User: The target is a DUF6968 domain-containing protein from an unclassified Massilia, possibly just one domain of it.

Target sequence: MRTDTPRFIASQSILWLHADGTETMIEARIGEPYQVDARTWACPAALEGVDGRYPDIFGDGSMQALSLAMGLIATRLGHMLENDAQLVYPEDRSPWNGATFGVANPAPKRIHQRDD

Starting minibinder, 93 residues: SARKNRELHREIKEAIKRVAIDLGLSDEQIEELLKYIDEYKDKVPRMTLEEIGDALMKGAREMAHDLGVADAIAFLNEATFAADPVLQRFKAQ

Backbone model:
Amino acid sequence: MRTDTPRFIASQSILWLHADGTETMIEARIGEPYQVDARTWACPAALEGVDGRYPDIFGDGSMQALSLAMGLIATRLGHMLENDAQLVYPEDRSPWNGATFGVANPAPKRIHQRDD
Amino acid sequence: SARKNRELHREIKEAIKRVAIDLGLSDEQIEELLKYIDEYKDKVPRMTLEEIGDALMKGAREMAHDLGVADAIAFLNEATFAADPVLQRFKAQ
């Protein structure tokens, strides 16, 4: 269900700030797509610090397997943002909003402004 | 153990079968799926847990050849994501 010899070719570090003040380093990782059989490709994917290593993602070719694996990670990070996870860049703790990752983000919402 | 291996095989098989039902595969397609999945059943007692998962997914890929390309990929990904939690639970025992 996942290759023992993944070749990870891309990564993104994201810092997850928890409400209790602890922090989790997230490592999003994509591996090199590989052919499983004549008709099927697979792509390694991981979200370390959240779900860990996923089963390899199937596609009808290397591009589809890669695209679906990227989509899984993007969807999972998007769900975390929708559930109010505080994600920041490790380098400067600026907000990680997913725009540079191709993830659609909820617009920032004003919690309260009395000048209605 | 042989008992643990047979139990894992049964639970992953049921998970994949549920996916096939939920995706609307026909009774004939489900019967074909189960035939391919059971192809390695006699070897299961001597397999590793990872080999069991891989063998069931190989059976699912064989049945998926009878689907259109998009349906095949959707089925295989749903099947893998249903089967993997079962496999990880058995590995943790």

How does this design sit on the target?

Model: It docks mainly through its third and fourth helices. All structures and changes in binding described here are computed, and none comes from a measurement.

On binder helix 3, D54 hydrogen-bonds to the backbone of target M1, and M57 lies against target M1 and F58. Binder R61 rests on target V36 and T40 and forms a salt bridge with D37, while binder H65 meets target R39. In the following loop, binder V69 touches target D60.

On helix 4, binder I73, L76 and N77 gather around target F58, a strand residue, with N77 hydrogen-bonding to its backbone. Binder T80 touches target P55, and binder F81 sits among target Y54, P55, I57 and L72. Binder D84 pairs with target R2, and binder L87 leans on target M1.

User: Trial 1 makes four replacements in the binder: H to F at position 9, I to M at position 16, D to E at position 22 and T to V at position 80. What happens?

Model: Predicted affinity rises, and this becomes the working design. The three helix 1 positions have no stable target contact before or after. Where binder T80 touches only target P55, V80 also reaches M1 and F58. Valine has a methyl in place of threonine's hydroxyl, which plausibly suits these nonpolar neighbours, although the gain cannot be assigned to one replacement.

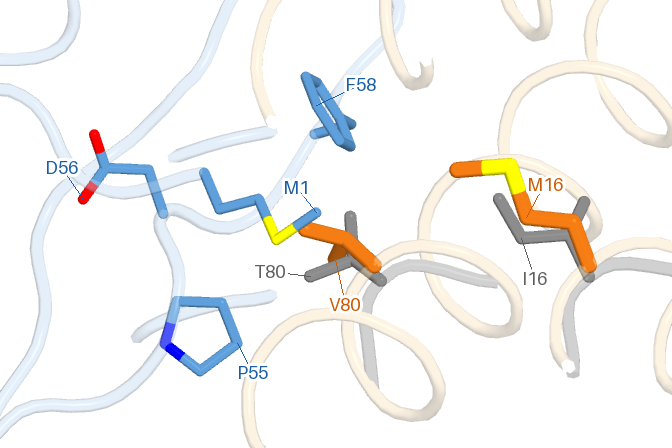
T to V at position 80 and I to M at position 16, with old side chains gray, new ones orange, and target M1, P55, D56 and F58 blue. Each close-up shows one of several predicted models, with close polar atoms joined by dashes; only those that persist from model to model count as bonds in the text.

User: What about trial 2, R to E at position 10?

Model: It ranks about level, so the working design keeps R10. Neither side chain at this helix 1 site holds a contact with the target. A contact between binder I12 and target M1 disappears at no evident cost.

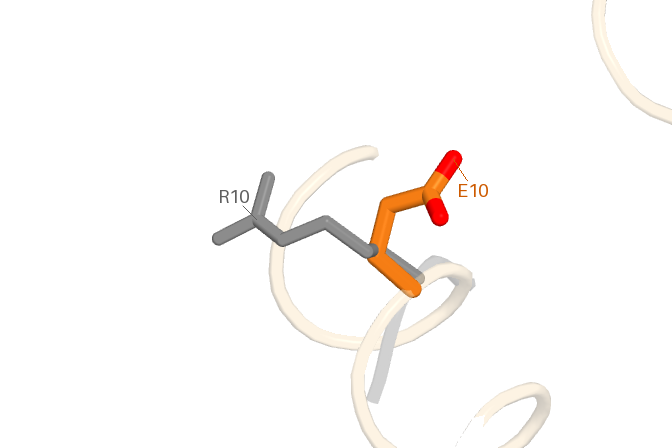
R to E at position 10, with no target residue near enough to draw.

User: Trial 3 combines G to M at position 53, H to W at position 65, V to R at position 69 and I to N at position 73. How does it fare?

Model: Computed binding goes down sharply, and the set is dropped. Binder position 53 still only grazes target M1, W65 keeps target R39 and adds A38, and binder R69 stays on target D60. Binder N73 gives up isoleucine's packing on target D60 and hydrogen-bonds to Q64. The pose shifts, however, and binder I12, D54 and M57 all lose target M1. Those losses may outweigh the new contacts.

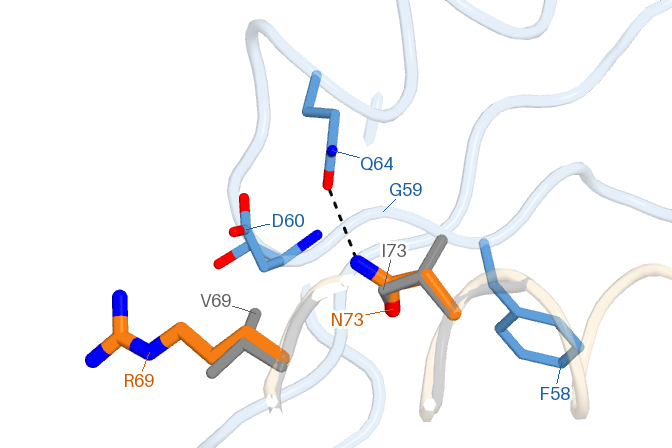
I to N at position 73 and V to R at position 69 beside target F58, G59, D60 and Q64, with the old binder laid onto the new pose.

User: Trial 4 has L to G at position 67, V to G at position 80, D to E at position 84 and Q to R at position 88. What is the result?

Model: It ranks far lower and is not kept. The variant cannot be placed reliably, so its contacts are unknown. In the working design, V80 lies against target M1, P55 and F58, binder D84 and Q88 meet target R2, and binder L67 has no regular partner. Glycine removes side-chain packing and tends to destabilize helices, so either effect could contribute.

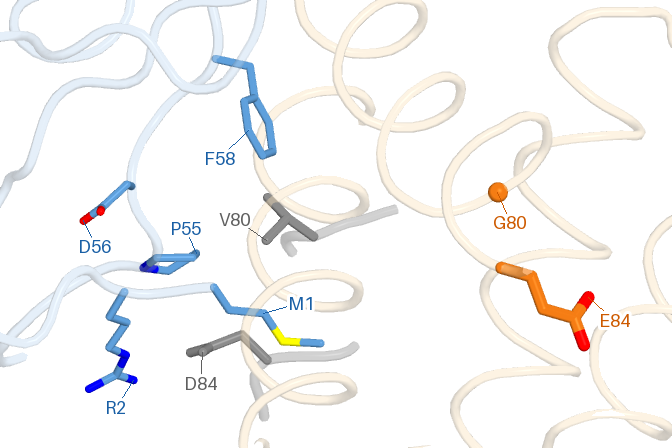
D to E at position 84 and V to G at position 80, laid onto the earlier pose near target M1, R2, P55, D56 and F58.

User: Trial 5 has R to E at position 18, G to A at position 59, D to E at position 66 and P to R at position 85. What is the result?

Model: It is superior by the score, and all four enter the working design. None of these positions steadily touches the target in either form. Binder I12 and A83 even lose their packing on target M1, as does binder Q88 on target R2, so contacts do not explain the gain. Replacing a glycine in helix 3 and a proline in helix 4 may stabilize the helices that carry the interface.

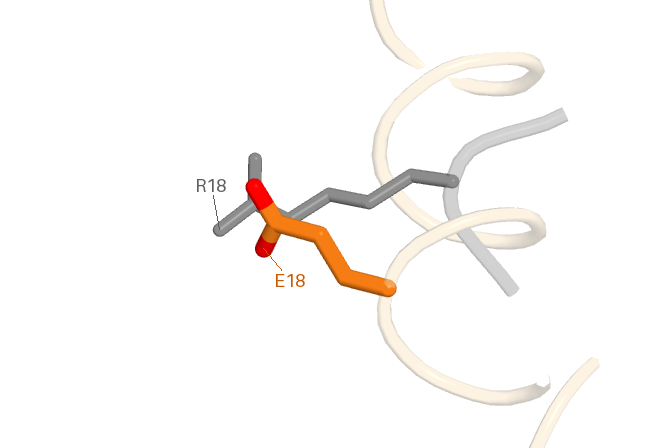
R to E at position 18, with no target residue within drawing range.

User: And trial 6, with D to Q at position 54, H to R at position 65, L to I at position 67 and N to T at position 77?

Model: Predicted affinity falls steeply, leaving the working design unchanged. Binder L67 only brushes target R39, but the other three make hydrogen bonds: D54 with target M1, H65 with target R39 and N77 with target F58. Disturbing them together may be the problem, though no dependable pose emerges to show it.

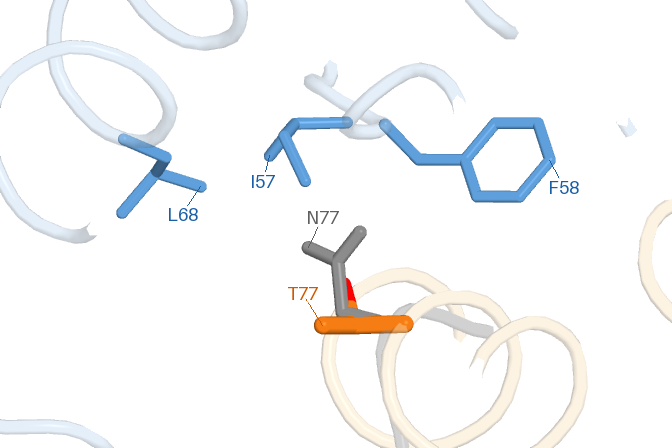
N to T at position 77, laid onto the earlier pose beside target I57, F58 and L68.

User: Trial 7 is L to I at position 76. Does that matter?

Model: It ranks far lower, so L76 stays. Both side chains lie against target F58, so the contacts alone do not account for the drop. Isoleucine branches closer to the backbone, which may fit the ring or helix 4 less well.

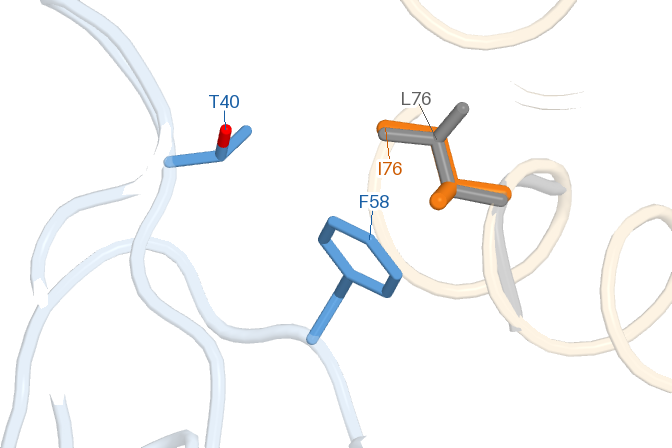
L to I at position 76, with target T40 and F58.

User: How does Q to W at position 88 do in trial 8?

Model: Computed binding goes down, and Q88 is retained. Both residues, late in helix 4, only skim target R2. The large ring finds no new partner, and the contacts give no clear cause for the decline.

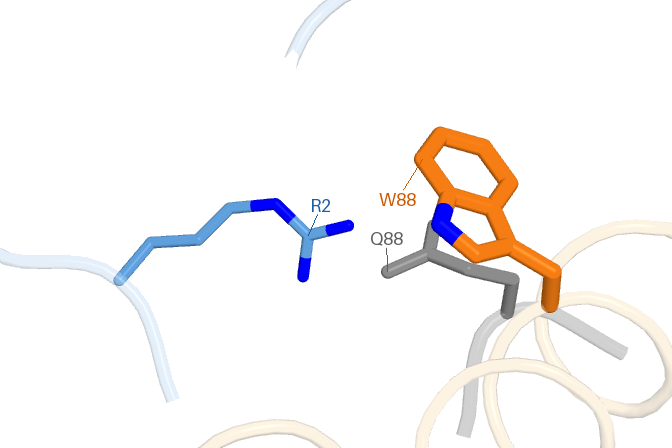
Q to W at position 88, with target R2.

User: Trial 9 repeats R to E at position 10, now on the current working design. What happens?

Model: Predicted affinity is again essentially unchanged, and the replacement is not adopted. Neither residue engages the target, and the site appears to tolerate either charge.

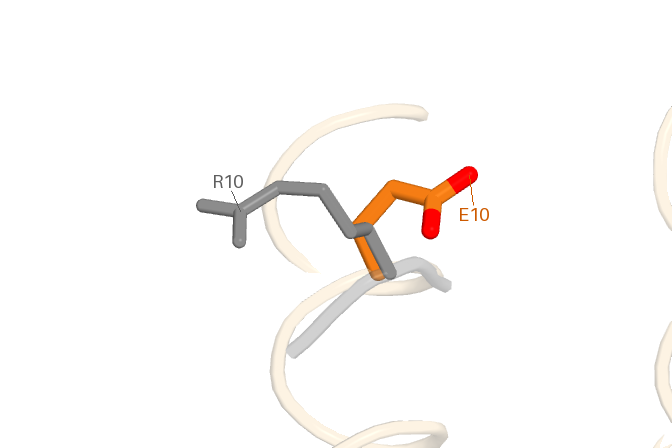
R to E at position 10, with no target residue close enough to show.

User: What does H to L at position 65 do in trial 10?

Model: The variant is far inferior by the score and is set aside. Binder H65 rests against target R39 and shares a backbone hydrogen bond with it, whereas leucine hardly reaches it. Along helix 3, binder D54 also loses its bond to target M1, M57 leaves target F58, and R61 leaves target V36. This suggests that histidine helps seat the whole helix.

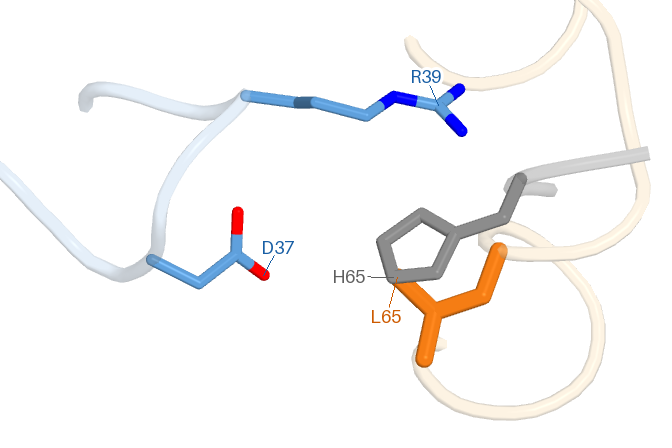
H to L at position 65, with target D37 and R39.

User: Trial 11 makes E to R at position 18, A to G at position 59, H to Y at position 65 and V to S at position 80. Where does it rank?

Model: Far lower, so nothing carries forward. Two replacements undo part of trial 5 at sites without target contacts. The others alter binder H65, the partner of target R39, and binder V80, which covers target M1, P55 and F58. With no trustworthy pose and four changes at once, the cause remains open.

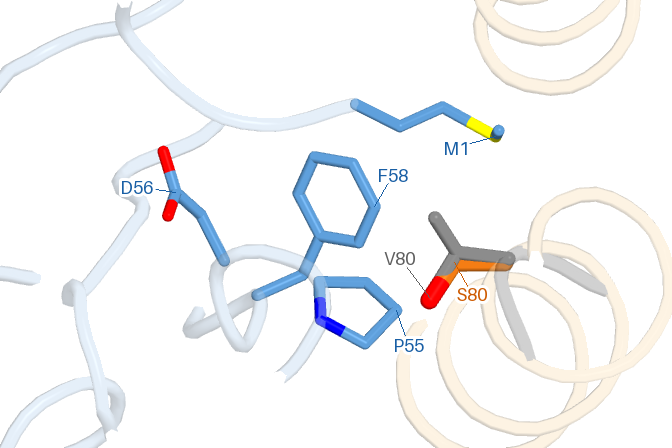
V to S at position 80, laid onto the earlier pose near target M1, P55, D56 and F58.

User: What about trial 12, with E to D at position 22, P to D at position 45, V to S at position 80 and D to E at position 84?

Model: Computed binding goes down a long way, and the working design stands. Binder positions 22 and 45 form no lasting target contacts. S80 keeps target F58 and hydrogen-bonds to the M1 backbone, but lacks valine's packing on M1 and P55. Binder E84 retains the salt bridge to target R2 while losing M1. Binder D54 also loses its hydrogen bond, and binder K91 approaches the similarly positive target R2. Poorer packing around the start of the target chain is a plausible cause.

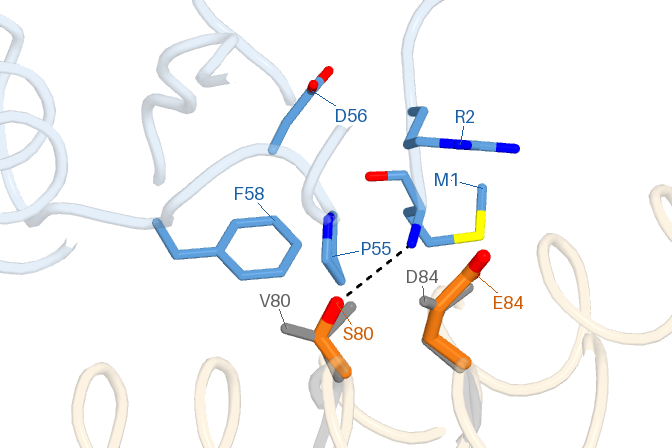
V to S at position 80 and D to E at position 84, with target M1, R2, P55, D56 and F58.

User: Trial 13 is F to Y at position 81. What follows?

Model: Predicted affinity falls heavily, so F81 remains. Phenylalanine nestles among target Y54, P55, I57 and L72, while tyrosine loses that packing and merely grazes target D115. Binder H65 gains a hydrogen bond to target D37, but binder R61 loses its salt bridge there, D54 loses target M1, and M57 loses target F58. The hydrophobic patch probably has no room or partner for the added hydroxyl.

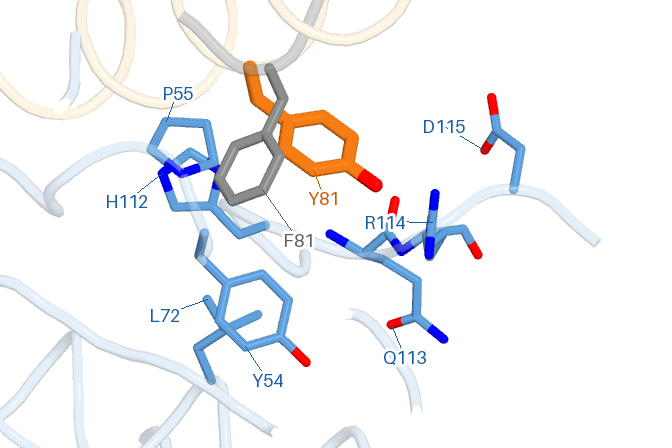
F to Y at position 81, with target residues including Y54, P55, L72 and D115.

User: Trial 14 brings K to E at position 35, D to N at position 71, A to E at position 74 and D to E at position 84. How does it compare?

Model: It is much inferior by the score and is discarded. The first three sites have no steady partner on the target either way. Like D84, binder E84 meets target M1 and P55 and pairs with R2, and binder A83 gains target M1, so the contacts leave the drop unexplained. Every variant carrying E84 so far ranks far lower, but always alongside other replacements.

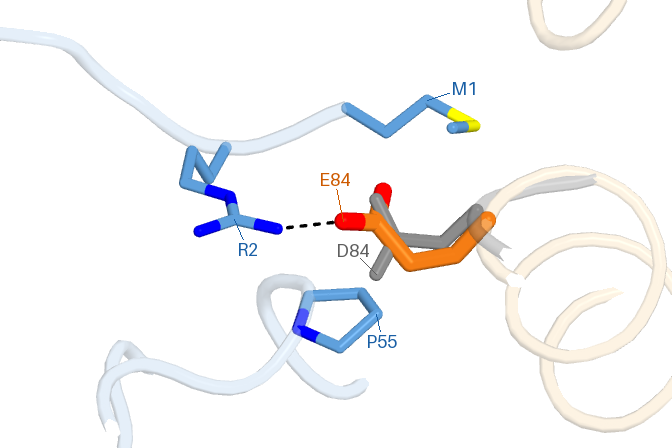
D to E at position 84, with target M1, R2 and P55.

User: And trial 15, with H to Y at position 65, A to G at position 74, L to Y at position 76 and V to M at position 80?

Model: It ranks much lower, and none is kept. Binder Y65 still meets target R39 but without the backbone hydrogen bond, binder Y76 stays on target F58, and position 74 remains out of contact. Binder M80 keeps only target P55, losing M1 and F58. The pose shifts, with binder M57 also leaving those two residues and binder R61 trading target V36 for F58. The larger side chains may crowd a closely fitted surface.

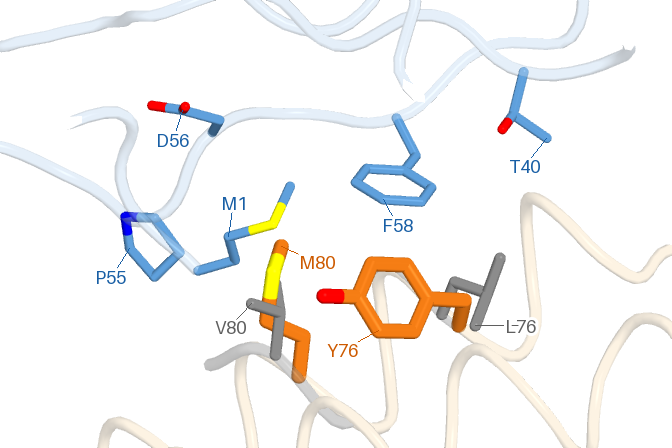
V to M at position 80 and L to Y at position 76, with target M1, T40, P55, D56 and F58.

User: Trial 16 makes D to F at position 54, D to L at position 71, I to T at position 73 and E to L at position 78. What happens?

Model: Computed binding goes down greatly, and the set is left behind. No reliable pose is available. Phenylalanine cannot reproduce binder D54's side-chain hydrogen bond to target M1, and threonine offers less nonpolar surface than binder I73 does to target F58, G59 and D60. Either could matter, as could the changes at binder D71 and E78, which have no stable target contact beforehand.

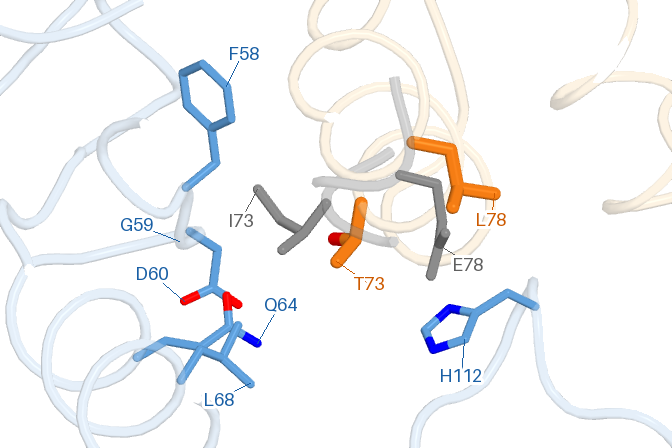
I to T at position 73 and E to L at position 78, laid onto the earlier pose near target F58, G59, D60, Q64, L68 and H112.

User: How does trial 17, I to W at position 73, turn out?

Model: Predicted affinity falls sharply, so I73 stays. Tryptophan keeps isoleucine's contacts with target F58, G59 and D60, adds T40 and Q64, and hydrogen-bonds to Q64. Binder H65 also gains a bond to target T40. Yet binder D54 and M57 lose target M1, and M57 loses target F58. The bulky ring seems to gain local contacts at the expense of helix 3's fit.

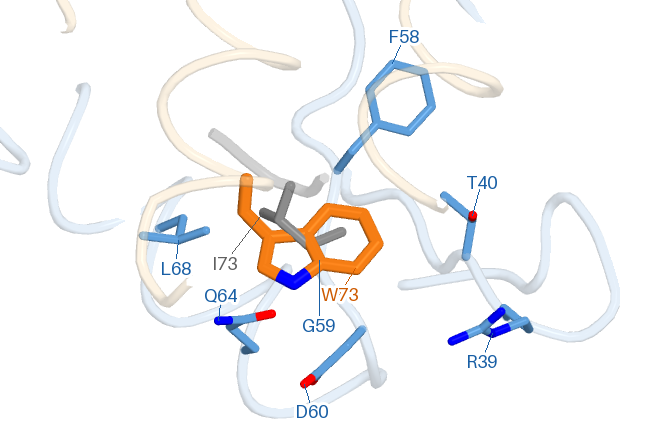
I to W at position 73, with target residues including T40, F58, G59, D60 and Q64.

User: How does trial 18, Y to R at position 36, turn out?

Model: It ranks higher and becomes the working design. Neither residue at this helix 2 site makes a sustained target contact. Elsewhere, binder R61 gains target F58, binder H65 exchanges its backbone hydrogen bond with target R39 for a hydrogen bond to T40, and binder V69 leaves target D60. The effect is presumably indirect, perhaps a small adjustment in how the helices sit.

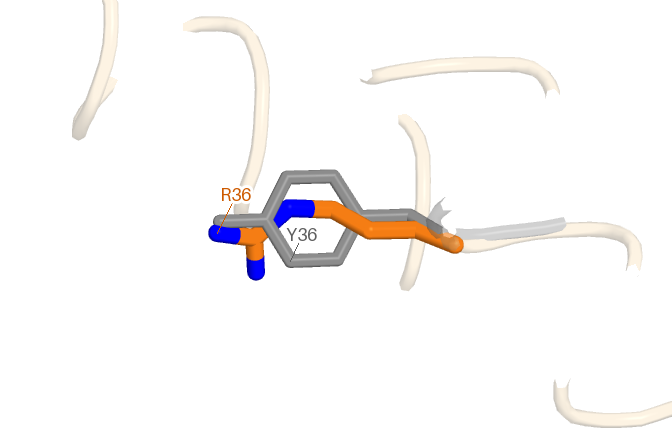
Y to R at position 36, with no target residue near enough to appear.

User: Which design is best overall?

Model: The one from trial 18, which also carries the replacements from trials 1 and 5. It ranks far higher than the start, and its interface is predicted with confidence.

Final sequence: SARKNRELFREIKEAMKEVAIELGLSDEQIEELLKRIDEYKDKVPRMTLEEIGDALMKAAREMAHELGVADAIAFLNEAVFAADRVLQRFKAQ

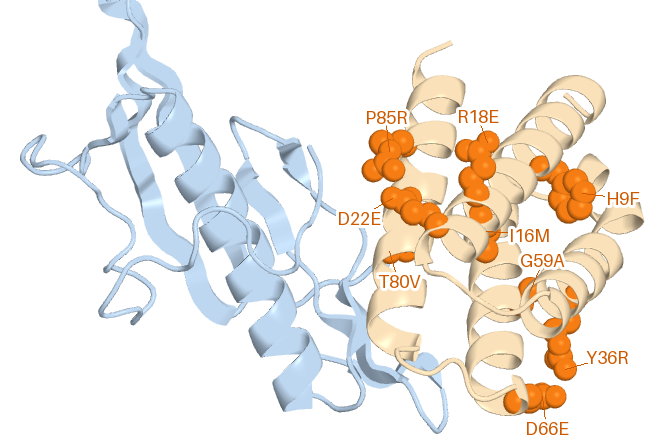
The whole final complex, with the target pale blue, the binder pale orange and side chains that differ from the start as orange spheres.

User: What does this target want from a binder?

Model: The predictions favor closely fitted nonpolar side chains over target M1, P55, F58 and their neighbours. On binder helix 4, that means isoleucine at 73, leucine at 76 and phenylalanine at 81, each supported by a single-replacement trial. Valine at 80 also looks suitable, though it is only tested in combinations. Binder M57 and L87 add to this surface but are never varied.

Polar contacts surround that packing. Histidine is favored at binder position 65, beside target R39 and T40. The best design also keeps D54 and N77 bonded to the target backbone, R61 paired with target D37, and D84 paired with target R2, although their separate contributions are not isolated.

The predictions disfavor extra bulk at 73, branching near the backbone at 76, a hydroxyl at 81, leucine at 65 and tryptophan at 88. Less certainly, they disfavor glycine, serine or methionine at 80 and glutamate at 84. They favor preserving the hold on target M1 and F58 while varying positions outside the interface, where most of the retained replacements lie.